Tuning a helical minibinder against an HMA domain

The starting design was an 87-residue minibinder that laid its first two helices against an HMA domain-containing protein from Bacteroidota.

Target sequence: MKILKFKTNIMCGSCVANVTPILNQMDVIESWTVDTLSPSKTLIVKAYDSIYSDDLITALKSVGYAADPIG

Starting design: GNGGGGEEEDLSEEEKLRRLIDELRENIMQLNRMRNMPKERRGFARYLRNNFELYEDYIRRAERAGVDPKLIREAKRLLRRLKRMAQ

Predicted starting complex, target first:
């Protein structure tokens, strides 16, 4: 189990709804949150060890959002 | 982030609360739009449940800052409705 953190451009509730099916189709993700009200639009992902940051970056990019690993 | 991170804007607590109100309304509408996609709706509801504590924290901060009580009441009403829909 590991925690992945990203700075994103996921800016609002409709943006989150667009990424929700993409993230929820990834069975290795236990949970995720986005603080759309923060400057960094921080995405925090709790997932099994088999996930890579690049998997998330690629998935979000496929629906038009950028994510940069932090922390 | 771009180069304006620290000074880009210092949003007031009222502005943050107004953005939260907009987001809560959008989330309610989005759950409605997902009524024919039960797997996706369930997943989005789970995301919302994971964020309820965060939403409550933004409301509490707005209360401490003295933001208009009418806006506080609206945010709380919308969150209560969203909680019911996302159960």

From helix 1, L20 rested on target L37, E23 hydrogen-bonded to target T36, and Q30 touched target A17. From helix 2, E40 met target P21, F44 covered target V16 and A17, and Y47 lay on target V16 and W32. Further along, N51 hydrogen-bonded to the backbone of target V34, L54 sat against target D35, and Y58 hydrogen-bonded to that aspartate while leaning on target L37. All structures and outcomes here are model predictions, with no experiment behind them.

The first step, Y47S/Y58R, gave a variant that was predicted to bind less strongly, so the start remained the running best. The model found no reliable placement for it. Serine is too small to cover target V16 and W32, and arginine, although it could pair with target D35, lacks the ring that lay on target L37. Either loss could have mattered.

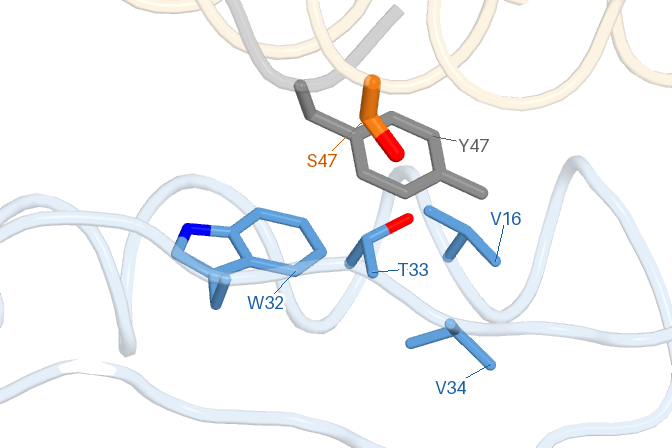
Y47S beside target V16, W32, T33 and V34, with the old side chain gray, the new one orange and target residues blue. The close-ups each come from a single predicted structure, whose polar contacts are dashed; some don't hold up in repeat predictions, and the text doesn't count them.

The predicted affinity with E23D/L54P trailed that of the running best, again without a dependable pose. Aspartate has less reach than the glutamate that bonded to target T36, and proline probably distorted helix 2 where it passed target D35.

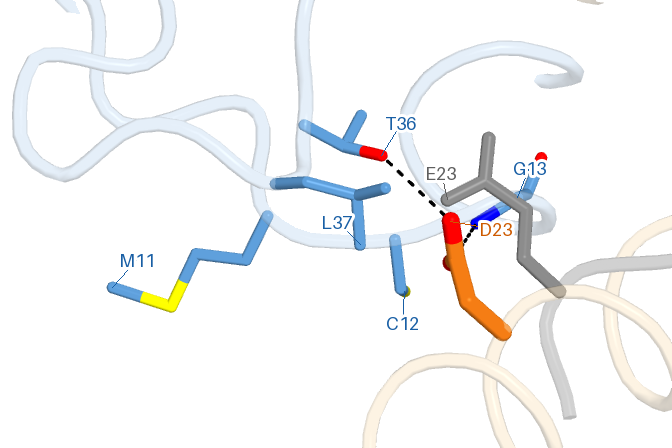
E23D with target M11, C12, G13, T36 and L37.

Following R19M/N27Y, modelled binding was reduced and the docking became uncertain. The original helix 1 residues had only grazed target L37 and G13, respectively, so lost contacts explain little.

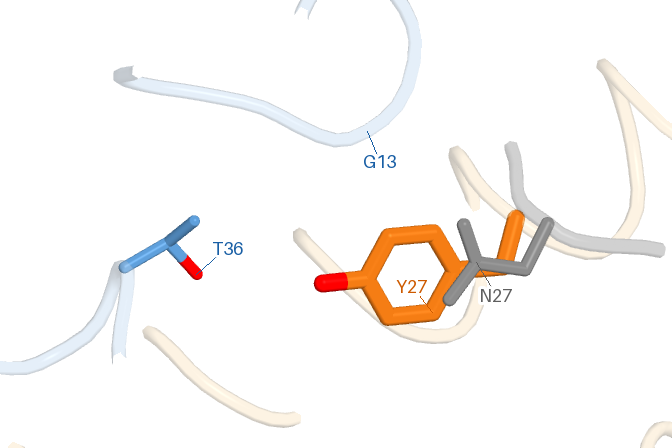
N27Y near target G13 and T36.

Q30L/F44Y was predicted to make a better binder, and it became the running best. In helix 1, L30 settled on target G13, whereas the glutamine had touched target A17. In helix 2, Y44 kept the ring contacts with target V16 and A17, reached target T20, and hydrogen-bonded to the backbone of target G13. Binder E26 also gained a bond to that backbone. Glycine leaves the main chain exposed, which plausibly suited both close packing and polar partners, though the two mutations cannot be credited separately.

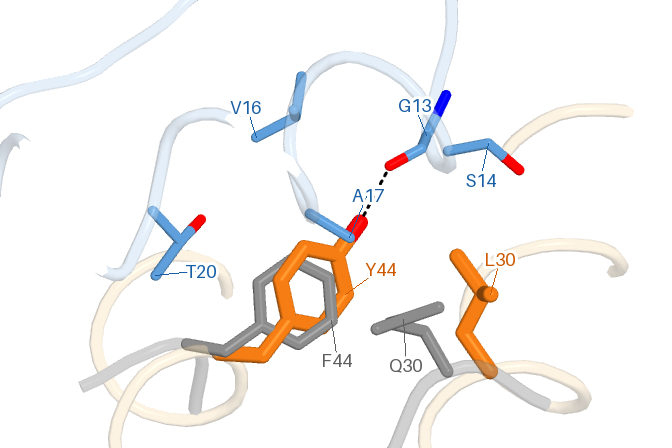
F44Y and Q30L among target G13, S14, V16, A17 and T20.

The L20G/E23N variant was predicted to bind more weakly and was dropped. Glycine, a poor helix former, left position 20 hardly in contact with target L37. N23 touched that leucine but lacked the glutamate's bond to target T36, and binder Y47 lost a contact it had been making with target V34.

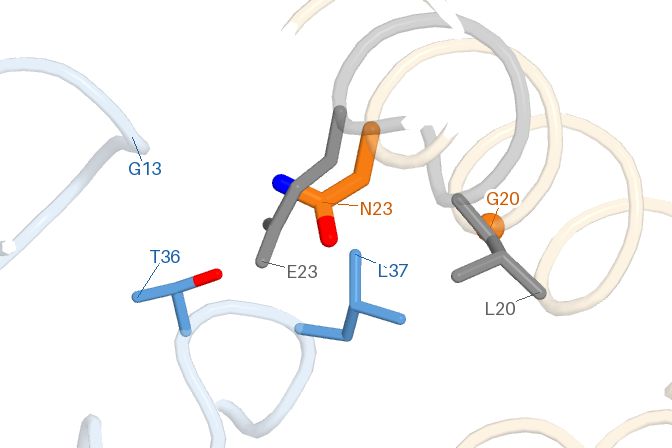
E23N and L20G by target G13, T36 and L37.

With R19Y/E26D, computed affinity fell short of the running best. Tyrosine removed a positive charge from beside target K41 but only brushed target L37. E26 had bonded to the backbone of target G13 and S14 and to the serine side chain, while D26 held no steady contact. The shorter acid probably could not reach.

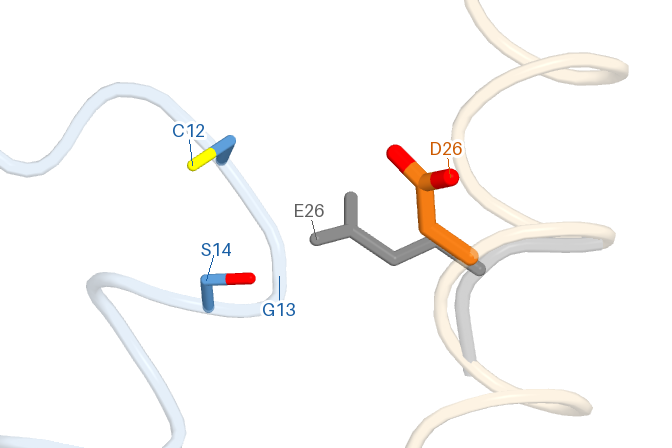
E26D facing target C12, G13 and S14.

After L30F/N51W, predicted binding was sharply reduced, and no trustworthy complex emerged. Phenylalanine may have crowded the spot where leucine fitted against target G13. Tryptophan replaced the small amide that bonded to the backbone of target V34, where its bulk may also have been awkward.

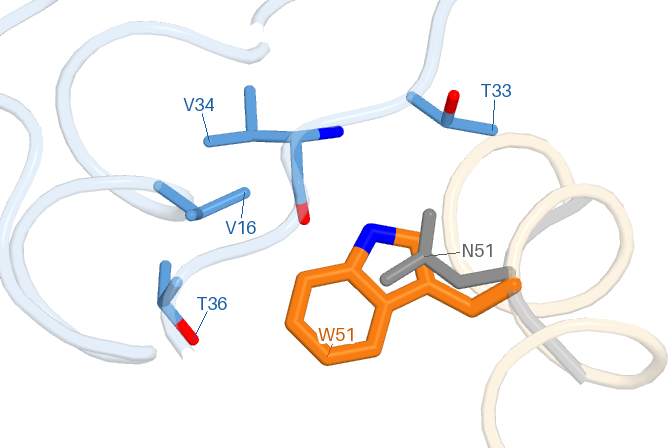
N51W next to target V16, T33, V34 and T36.

E40R/L54I was expected to give a far better binder, and both helix 2 mutations were carried forward. E40 had no lasting contact by then, whereas R40 hydrogen-bonded to target N18, a job suited to arginine's long, donor-rich side chain. I54 lay against target D35 as leucine had, and binder E8, in the N-terminal loop, picked up target P39. These modest changes do not fully explain so large a gain.

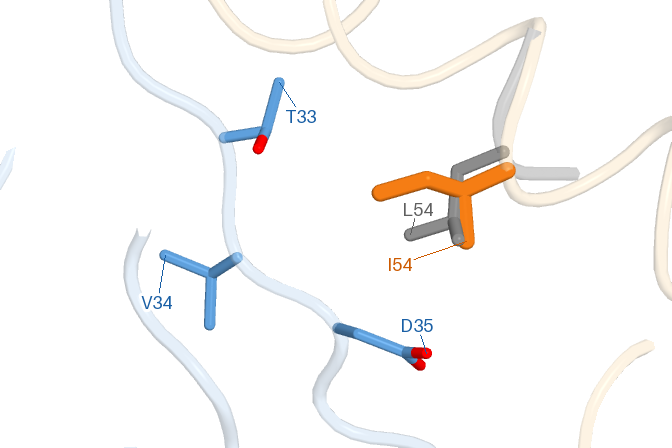
L54I against target T33, V34 and D35.

The E14R/Y47W variant was expected to bind much less strongly. Binder position 14 had no stable contact either way. W47 still covered target V16 and W32, but it traded target V34 for T33 and lost tyrosine's bond to the V34 backbone. Binder I54 and Y58 also gave up contacts with target D35, and binder E8 left target P39, suggesting that the larger ring had shifted the fit.

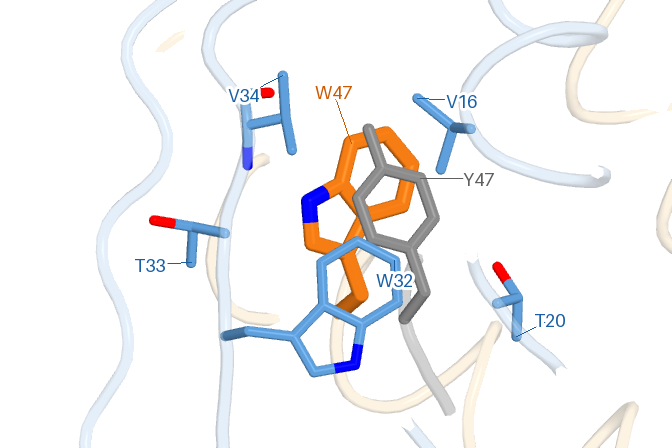
Y47W amid target V16, T20, W32, T33 and V34.

The modelled affinity of E8A/R81Q roughly equalled that of the running best, which stayed in place. Alanine still touched target P39 but could not keep the glutamate's salt bridge to target K41, and binder Y47 lost its backbone bond. Position 81, in helix 3, never engaged the target steadily. Neither lost interaction appeared essential here.

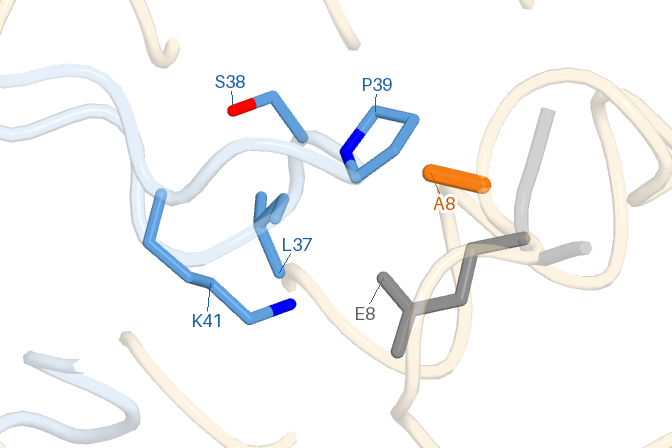
E8A alongside target L37, S38, P39 and K41.

Following E8R/Y58F, computed binding dropped steeply. R8 held neither target P39 nor K41, whose charge it now shared. F58 stayed on target L37 but, lacking a hydroxyl, lost target D35. New contacts from binder N50, N51 and Y55 to target W32, T33 and L37, respectively, did not compensate. Since alanine had been tolerated at position 8, the missing hydroxyl was a reasonable suspect, though charge repulsion could have contributed.

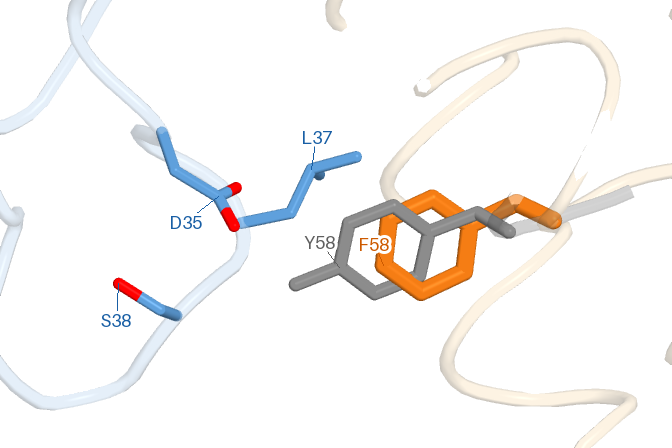
Y58F near target D35, L37 and S38.

E8A/Y44S was predicted to leave a much poorer binder, with no settled pose. E8A had done no evident harm earlier, which pointed to Y44S. Serine keeps a hydroxyl but lacks the ring that covered target V16 and A17 and carried that hydroxyl to the backbone of target G13.

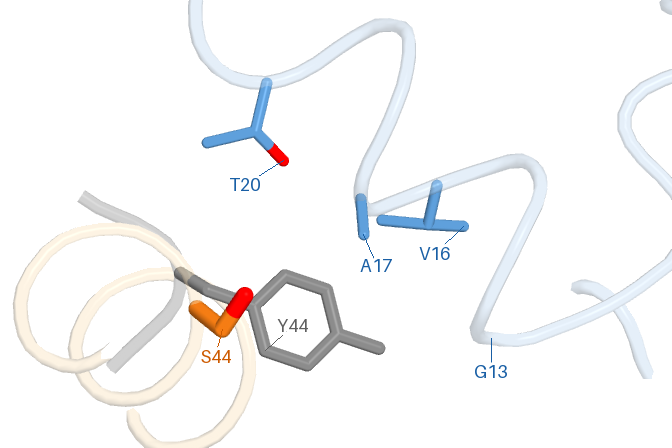
Y44S opposite target G13, V16, A17 and T20.

The L20W/E23K variant was predicted to bind far more weakly, and its placement was unreliable. Tryptophan may have been too large for leucine's seat on target L37, while lysine reversed the charge of the residue bonded to target T36. Their effects could not be separated.

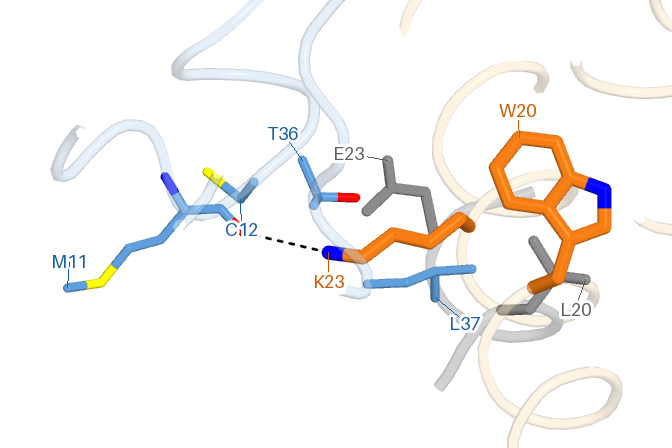
E23K and L20W with target M11, C12, T36 and L37.

Predicted affinity for L20F/R40I lagged far behind the running best. F20 still rested on target L37, but I40 could not hydrogen-bond to target N18 and found no other steady partner. That fitted a useful role for the arginine, although a poorer fit of the ring at position 20 remained possible.

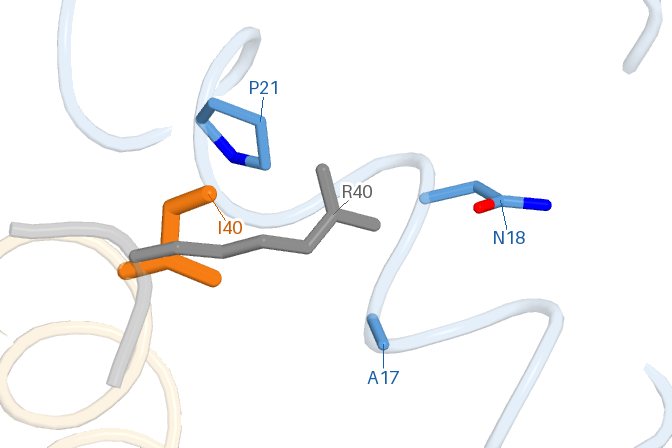
R40I near target A17, N18 and P21.

With E23M/Y58F, modelled binding was greatly reduced and no convincing pose was found. The mutations removed the groups that bonded to target T36 and D35. Y58F had now featured in two large losses, strengthening the case for the tyrosine hydroxyl without isolating it.

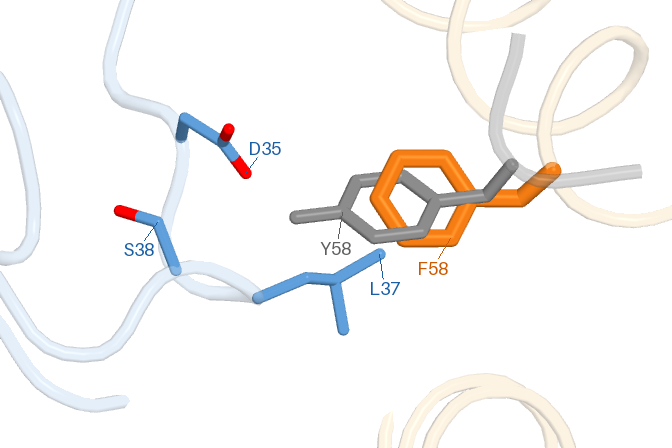
Y58F beside target D35, L37 and S38.

E23V/M34F was predicted to improve the binder, and it took over as the running best. In helix 1, V23 exchanged the bond to target T36 for nonpolar contact with target L37, and F34 packed against target A17, which methionine had scarcely reached. Binder E8 slipped off target P39. Better cover of two hydrophobic spots is a plausible reason, and the T36 bond was evidently dispensable in this combination.

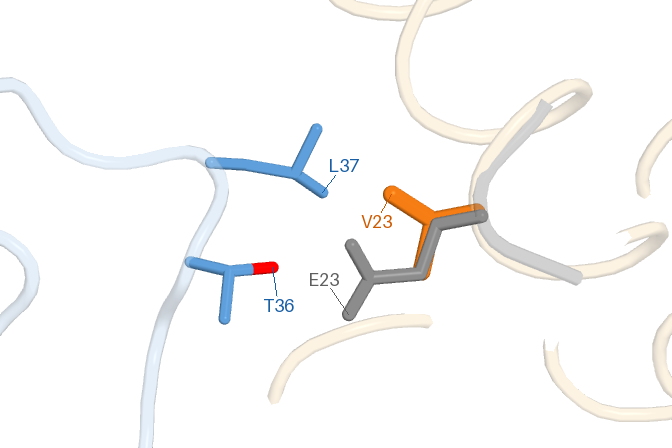
E23V by target T36 and L37.

The G3S/S12R variant was expected to bind about as strongly and was not adopted. Both binder positions lay in the N-terminal loop and made no persistent target contact before or after.

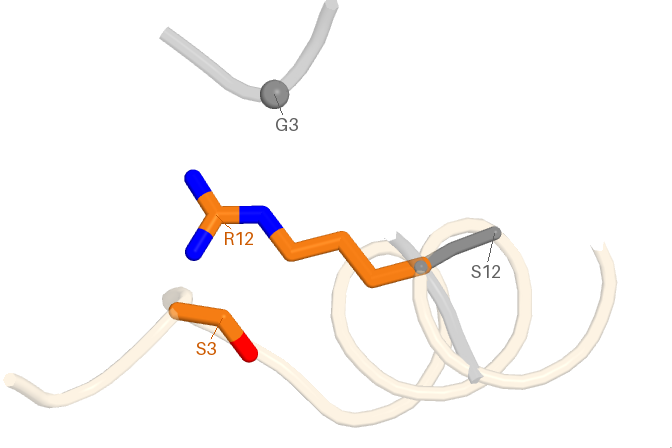
G3S and S12R, with the old binder laid onto the new pose and no target residue close enough to draw.

The best design overall carried E23V/Q30L/M34F/E40R/F44Y/L54I. It had a confidently modelled interface and was predicted to bind far better than the start.

Final design: GNGGGGEEEDLSEEEKLRRLIDVLRENIMLLNRFRNMPKRRRGYARYLRNNFEIYEDYIRRAERAGVDPKLIREAKRLLRRLKRMAQ

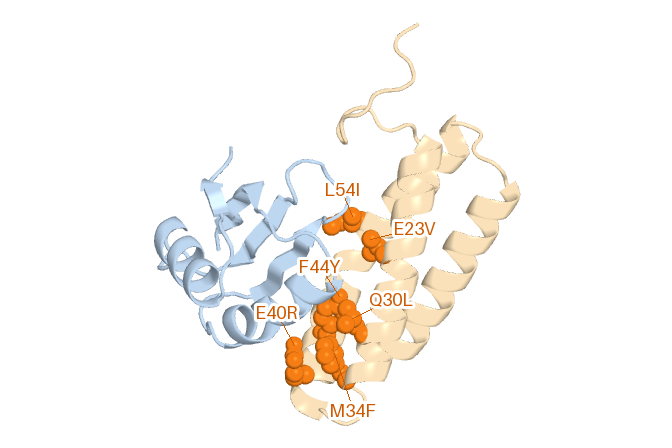
The whole final complex, with the target pale blue, the binder pale orange and side chains that differ from the start as orange spheres.

The predictions favored close hydrophobic cover of the target helix bearing G13, V16 and A17, with leucine at binder position 30, phenylalanine at 34 and tyrosine at 44. The exposed backbone of target G13 suited partners with enough reach, namely binder Y44 and E26. Along the target strand, the preferred set was binder Y47 on V16, W32 and V34, the small amide of binder N51 bonding to the V34 backbone, binder I54 on T33 and D35, and the hydroxyl of binder Y58 on D35. Target L37 was best served by binder L20 and V23 together with the ring of Y58. Arginine was favored at binder position 40, although its bond to target N18 was not among the final contacts. Binder E9 on target P39 and binder R46 on the backbone of target E30 completed the interface, but neither was varied.

The predictions argued against shrinking binder positions 20, 26, 44 or 47, placing larger rings at 20, 30, 47 or 51, removing the hydroxyl at 58, or putting proline in helix 2. Because mutations always came in pairs, those cautions are inferences about the individual positions.